# Mutating a minibinder against an Adlercreutzia VapC family toxin

The target, a type II toxin-antitoxin system VapC family toxin: MTQEHPVLLLDTNIWMDNYFAHRPFCQESRELIAYAIEENLTLAYAATSTKDLFFLASSELKRLARQAAGSLSEESARACSSLAWGFLQNMTEIAVAVPVGEPQIWLATHYRGLHEDYEDDLILAAAESSKADYLVTNDKALFGKASIPTFTSPDMLAYFAMQNPAAGL

The starting binder, 87 residues long: RRRRFSFFFFFSDEFIEIALAVIELFLPAFLNDDDKEVDEDDRRQLLEQLREIVERLLESTDNPELRERGEKIREKLDEKEEELDER

A model of the two together, with the target as the first chain:
Amino acid sequence: MTQEHPVLLLDTNIWMDNYFAHRPFCQESRELIAYAIEENLTLAYAATSTKDLFFLASSELKRLARQAAGSLSEESARACSSLAWGFLQNMTEIAVAVPVGEPQIWLATHYRGLHEDYEDDLILAAAESSKADYLVTNDKALFGKASIPTFTSPDMLAYFAMQNPAAGL
Amino acid sequence: RRRRFSFFFFFSDEFIEIALAVIELFLPAFLNDDDKEVDEDDRRQLLEQLREIVERLLESTDNPELRERGEKIREKLDEKEEELDER
Repeated sequence: MTQEHPVLLLDTNIWMDNYFAHRPFCQESRELIAYAIEENLTLAYAATSTKDLFFLASSELKRLARQAAGSLSEESARACSSLAWGFLQNMTEIAVAVPVGEPQIWLATHYRGLHEDYEDDLILAAAESSKADYLVTNDKALFGKASIPTFTSPDMLAYFAMQNPAAGL
Repeated sequence: RRRRFSFFFFFSDEFIEIALAVIELFLPAFLNDDDKEVDEDDRRQLLEQLREIVERLLESTDNPELRERGEKIREKLDEKEEELDER
């Protein structure tokens, strides 16, 4: 069965770019996600990205708050976690989870001969087992390791702009 | 470019209400002007982040009460950002 809507698997760093204004590629990530929704592409995340996004987002919000106020109260820390829950909920509502269970873990441990970074191997396993059409990441270590087309967010936008000039990218 | 206005309703109104209340409650603590130890760039970075959050919440609701609260918070953030730019 051939899927009619291409699957775009976004690595956790792309989701972080989407939610954090100070990151250099925030705009590109936001535009890419908006494009995918508008063009009916399927946005996806590896199931492990739920844990990673929550941890990284809550930690980053706490860092920003601490730096801006000079300290971080328990109340402010709880506020940061509440906002990170919102980011997580948003991701799970606009995208679909790709499984990371026993088959993907088995694949990731066998990728070790190609790439030592276990977290990267999990993303590669998720992308390949779900038959994602594209993997989007800012982690250059994944380039050349994946068996599917892999792009940064700016390059993914440029690719879509050439394929669909009417989209106004 | 023409801005696409899209209501995907990514956040429930219940969550939006909680998030706006959280931001309202902690906005003075996040933006303490009297602390000379705090770098202006660090404050600008937080303001940018809070603005991004508020924009996403406003995109998620048509509820006029929630929109009014979010717009007031955005206004306060704009005022603080302008104050930093004048320095």

The site is mostly helical. The binder's first helix lies against target Ala79 and Gly86, while its second runs past target Leu64, Ala68 and Tyr19 to Arg30. All structures and binding effects here are model predictions, not experimental findings. Mutations are always in the binder, and each candidate is built on and compared with the working design, the best so far.

## Alanine 29 to valine, leucine 46 to tyrosine, glutamine 49 to asparagine

With these mutations introduced, predicted affinity falls sharply, and no reliable pose emerges. Ala29 only grazes the target, but Leu46 packs against target Leu64 and Ala68, and Gln49 hydrogen-bonds to the backbone of target Tyr19 and Ala21. Tyrosine may be too bulky, or asparagine too short.

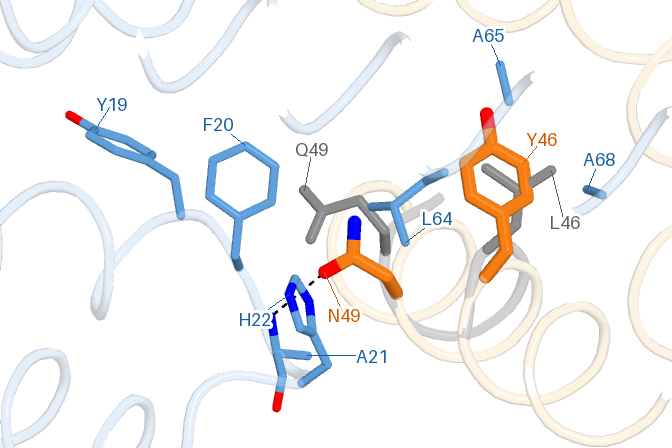
Glutamine 49 to asparagine and leucine 46 to tyrosine near target Tyr19, Ala21, Leu64 and Ala68, with old side chains gray, new ones orange and target residues blue. Dashes in these pictures mark polar contacts in a single prediction; the text counts only contacts that most of the models share.

## Arginine 4 to glutamine, aspartate 42 to alanine, glutamine 49 to methionine

All told, this variant is predicted to bind more weakly, and its placement is uncertain. Glutamine cannot keep Arg4's salt bridge to target Glu38, alanine offers target Gln67 less surface, and methionine lacks Gln49's hydrogen-bonding amide. Any of these could matter.

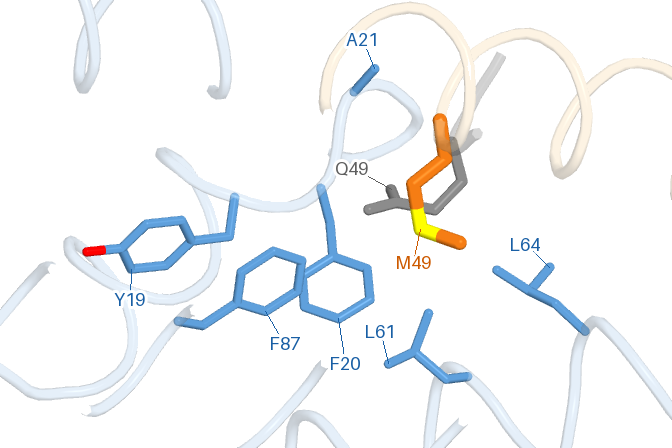
Glutamine 49 to methionine beside target Tyr19, Phe20 and Ala21.

## Phenylalanine 11 to leucine, phenylalanine 15 to tyrosine, phenylalanine 26 to tyrosine

The binder bearing these mutations is expected to stick far worse, and the model cannot place it with confidence. The original rings rest on target Gly86 and Asn90 (Phe11), Gly86 (Phe15), and Glu75 and Ala79 (Phe26). Added hydroxyls may be costly to bury there.

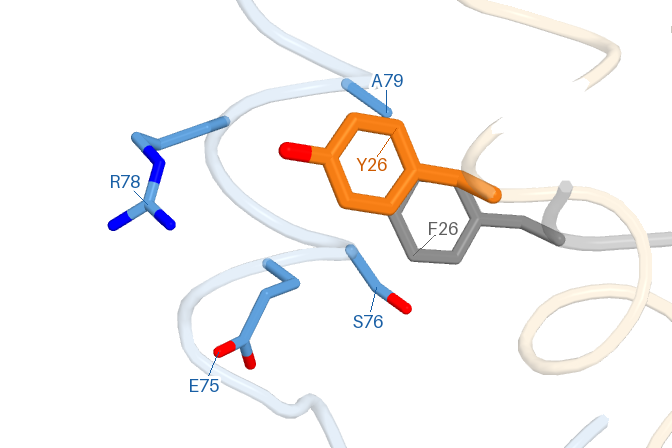
Phenylalanine 26 to tyrosine near target Glu75, Ser76 and Ala79.

## Phenylalanine 10 to valine, alanine 19 to asparagine, leucine 46 to alanine

In this variant, predicted recognition is much poorer, with no dependable pose. Shrinking Phe10 and Leu46 probably sacrifices packing on target Ile94 and Leu64 respectively, while Asn19 puts a polar group near the greasy target Leu83.

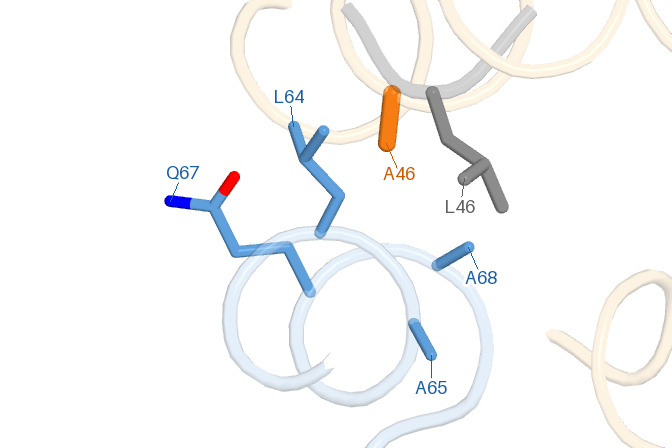
Leucine 46 to alanine beside target Leu64 and Ala68.

## Serine 6 to isoleucine, valine 22 to alanine, leucine 25 to valine

With these mutations, predicted affinity rises, and this becomes the working design. Ala22 keeps target Ala79 and adds Leu83. Val25 packs on target Glu75 and Ala79, where leucine only brushed Glu75. Position 6 has no lasting contact either way, and binder Phe8 leaves target Ile37. Smaller side chains may let the helices sit closer.

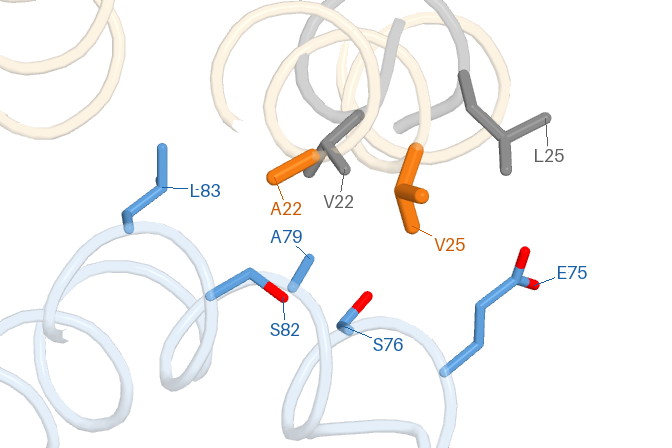
Valine 22 to alanine and leucine 25 to valine against target Glu75, Ala79 and Leu83.

## Aspartate 39 to asparagine

Overall, this variant is predicted to bind more strongly, and it is carried forward. The mutation removes a negative charge from a loop, but neither residue touches the target consistently, so contacts don't explain the gain.

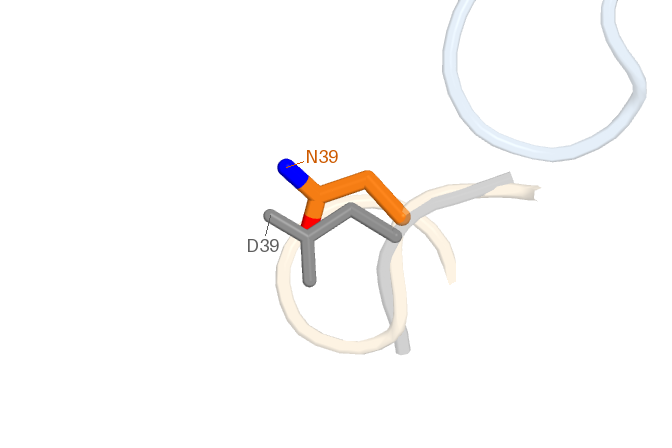
Aspartate 39 to asparagine, with no target residue near enough to draw.

## Glutamine 49 to tryptophan, arginine 56 to aspartate

This binder is expected to stick far worse, and its pose is unresolved. Aspartate should relieve the repulsion between binder Arg56 and target Arg30, but any benefit may be outweighed by losing Gln49's amide at the target backbone.

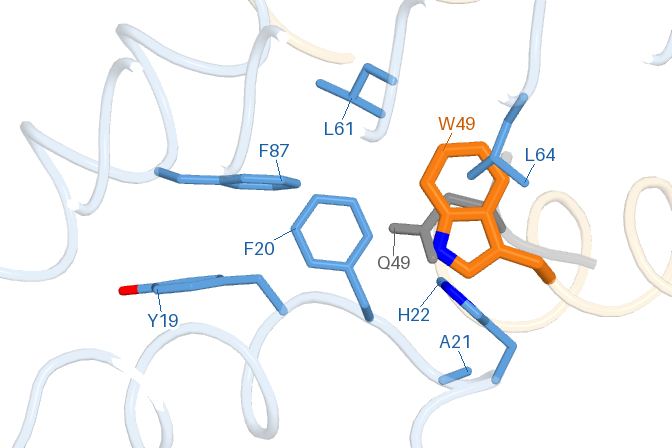
Glutamine 49 to tryptophan near target Tyr19, Phe20 and Ala21.

## Phenylalanine 10 to tyrosine, phenylalanine 15 to aspartate

Here predicted recognition is poorer than in the working design. Phe10 makes a backbone hydrogen bond to target Asn90, whereas Tyr10 only skims Glu93. Asp15 gives up packing on target Gly86 and hardly reaches Gln89. This end of the interface seems to loosen.

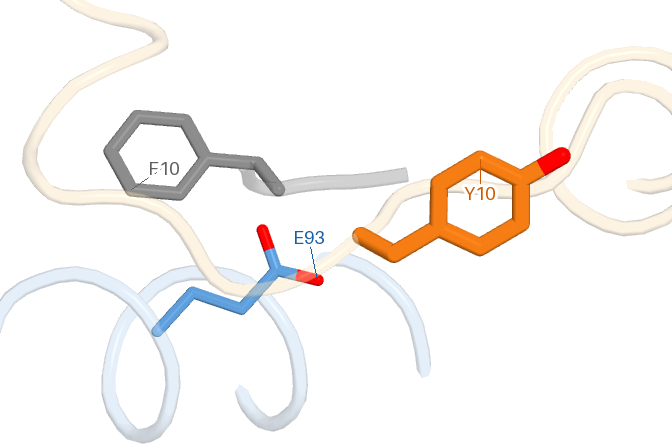
Phenylalanine 10 to tyrosine near target Glu93, with the old binder overlaid on the new pose.

## Isoleucine 18 to leucine, glutamate 48 to leucine

With this pair introduced, computed affinity drops steeply. Position 18 loses a faint contact with target Ser82, and Leu48 packs on target Ala21 as glutamate does. Such small contact changes don't account for the drop.

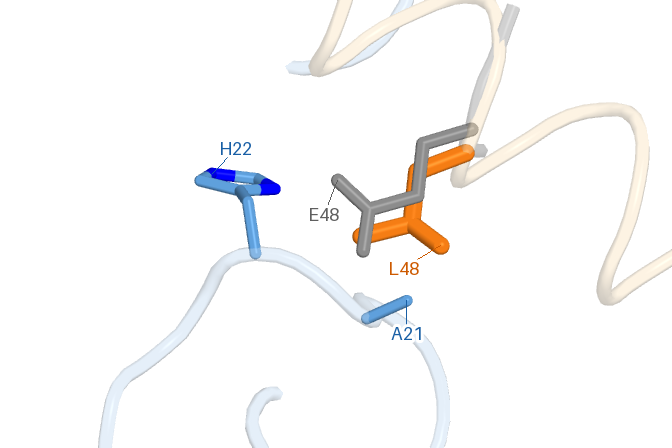
Glutamate 48 to leucine beside target Ala21 and His22.

## Phenylalanine 10 to histidine, glutamine 45 to tyrosine

This variant is predicted to bind much more weakly. His10 loses the backbone hydrogen bond to target Asn90, while Tyr45 retains Gln45's contacts with target His22 and Leu64. Binder Ala29 gains target Ala68 and Ala69, but binder Ala22 and Ile23 leave target Leu83, suggesting an unfavorable shift of the first helix.

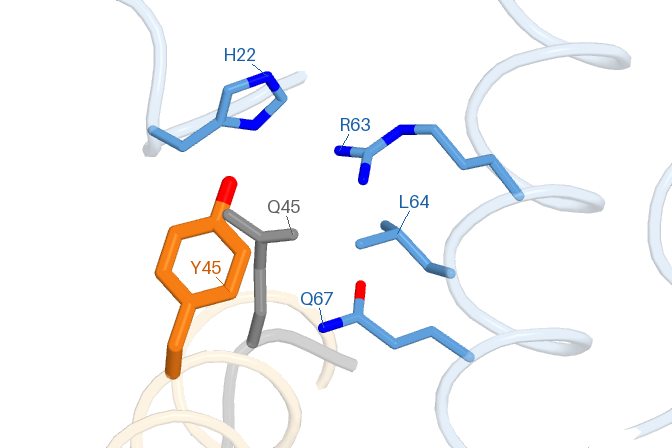
Glutamine 45 to tyrosine near target His22 and Leu64.

## Phenylalanine 26 to threonine, glutamate 52 to lysine

The binder carrying these is expected to stick far worse, and no trustworthy pose is found. Threonine is probably too small and polar to replace Phe26 against target Ala65, Ser76, Ala79 and Cys80. Lysine puts a like charge where Glu52 forms a salt bridge with target Arg30.

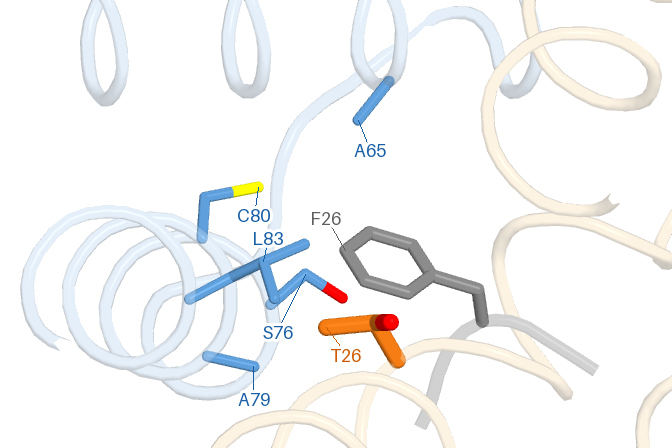
Phenylalanine 26 to threonine among target Ala65, Ser76, Ala79 and Cys80.

## Phenylalanine 26 to leucine, glutamine 45 to isoleucine

In this variant, predicted recognition improves, giving a new working design. Leu26 lets go of target Ala65 but keeps Ser76, Ala79 and Cys80, and Ile45 keeps target His22 and Leu64. Binder Asn39 gains a backbone hydrogen bond to target Gln67, while binder Gln49 leaves target Leu64. Medium-sized aliphatic side chains may suit both spots, though their contributions can't be separated.

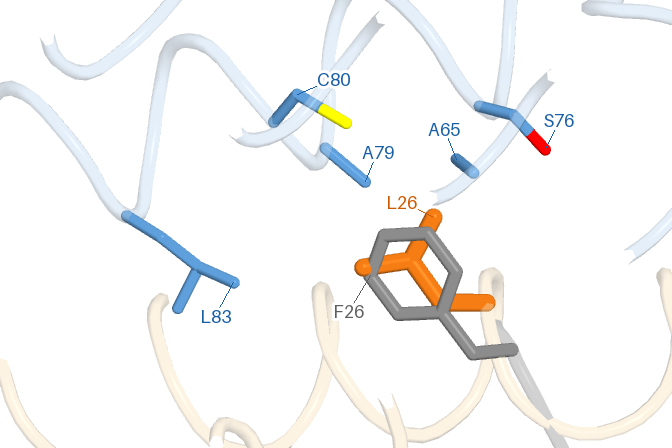
Phenylalanine 26 to leucine near target Ser76, Ala79 and Cys80.

## Isoleucine 6 to glutamine, aspartate 42 to valine

With these introduced, predicted affinity holds about steady, and the working design stays. Val42 trades a salt bridge with target Arg63 for added packing on Ala68, and Asn39's hydrogen bond disappears. Gln6 loses only glancing contacts with target Ala34 and Ile37. Gains and losses may cancel.

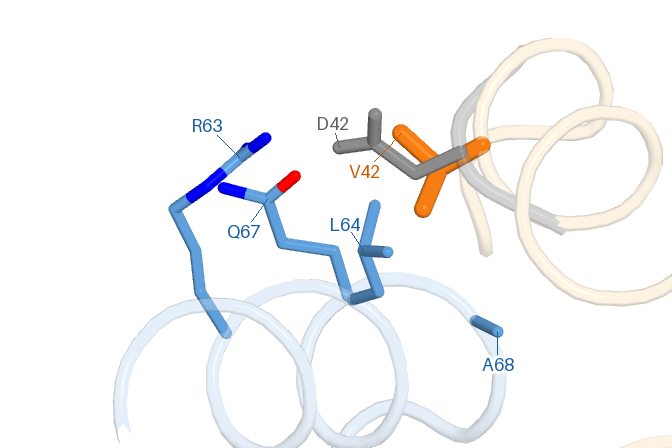
Aspartate 42 to valine near target Arg63, Leu64, Gln67 and Ala68.

## Phenylalanine 15 to tyrosine, arginine 43 to asparagine, glutamine 49 to tryptophan

Taken together, these mutations are predicted to weaken binding greatly. Tyr15 adds hydrogen bonds to the backbone of target Ser82 and Gly86. Trp49 reaches target Leu61 and Phe87 and still bonds to Tyr19, but not Ala21. Asn43 loses arginine's hydrogen bond and packing at target Ala68, and binder Val38 and Asn39 also detach. The new contacts apparently cannot make up for those losses.

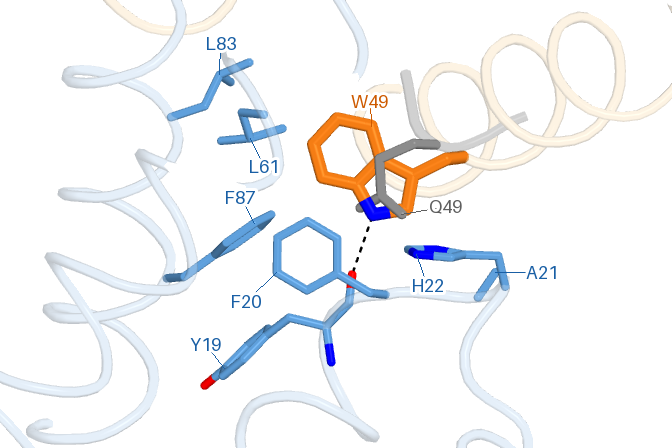
Glutamine 49 to tryptophan among target Tyr19, Phe20, Leu61 and Phe87.

## Phenylalanine 15 to glutamine, alanine 19 to methionine

The binder bearing this pair is expected to stick better, and it becomes the working design. Ala19 scarcely meets target Leu83, but methionine's long, flexible side chain covers Leu83, Gly86 and Phe87. Gln15 moves from target Gly86 to hydrogen-bond with Gln89, which the shorter aspartate hardly reached. Binder Phe10 regains its bond to target Asn90, although Asn39's is lost. Both mutations plausibly contribute.

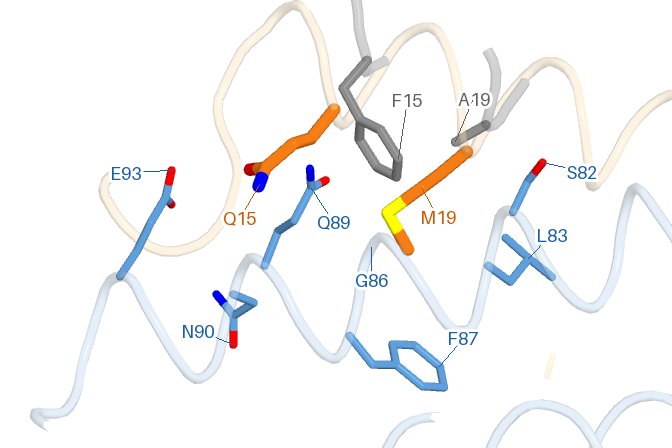
Phenylalanine 15 to glutamine and alanine 19 to methionine against target Leu83, Gly86, Phe87 and Gln89.

## Leucine 27 to isoleucine, glutamate 52 to aspartate, glutamate 81 to isoleucine

Predicted recognition is roughly equal to that of the working design, which is retained. Asp52 preserves both the packing on target Ala21 and the salt bridge to Arg30, suggesting that charge matters more than length here. Positions 27 and 81 make no lasting target contact.

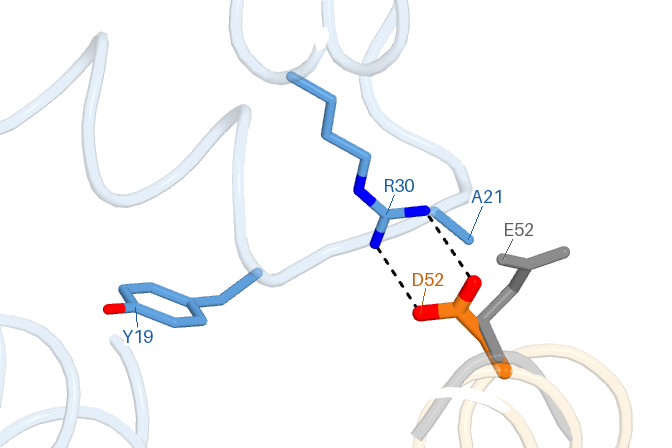
Glutamate 52 to aspartate near target Ala21 and Arg30.

## What this target wants from a binder

The best design carries Ile6, Gln15, Met19, Ala22, Val25, Leu26, Asn39 and Ile45, and is predicted to bind far better than the start, with a confidently modelled interface: RRRRFIFFFFFSDEQIEIMLAAIEVLLPAFLNDDDKEVNEDDRRILLEQLREIVERLLESTDNPELRERGEKIREKLDEKEEELDER

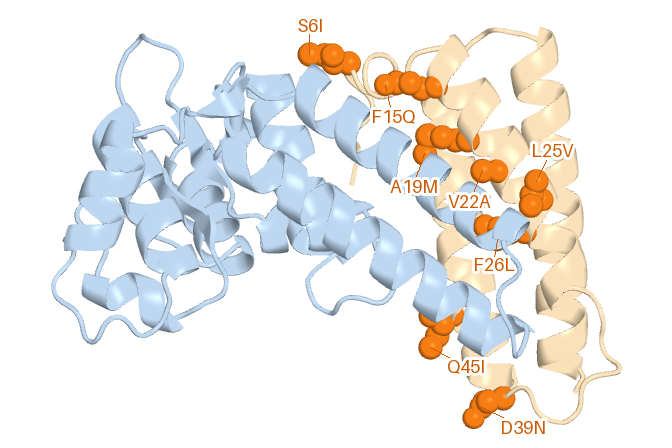
The final complex, with the target pale blue, the binder pale orange and mutated side chains as orange spheres.

Most mutations came in groups, so preferences at single positions are inferences. On the first helix, the predictions favor compact nonpolar residues at 22 and 25 against target Ala79, leucine at 26 by target Cys80, methionine at 19 over target Leu83 and Phe87, and glutamine at 15 facing target Gln89. In the loops, they favor keeping Phe10 by target Ile94 and using asparagine at 39.

On the second helix, they favor Arg43 and Leu46 at target Ala68, isoleucine at 45 by target His22, Gln49 bonding to the backbone of target Tyr19 and Ala21, and an acidic residue at 52 opposite target Arg30.

The predictions argue against replacing Phe10, Leu46 or Gln49, putting tyrosine or threonine at 26, using tyrosine or aspartate at 15, or reversing the charge at 52. Every candidate with such a mutation is predicted to bind more weakly.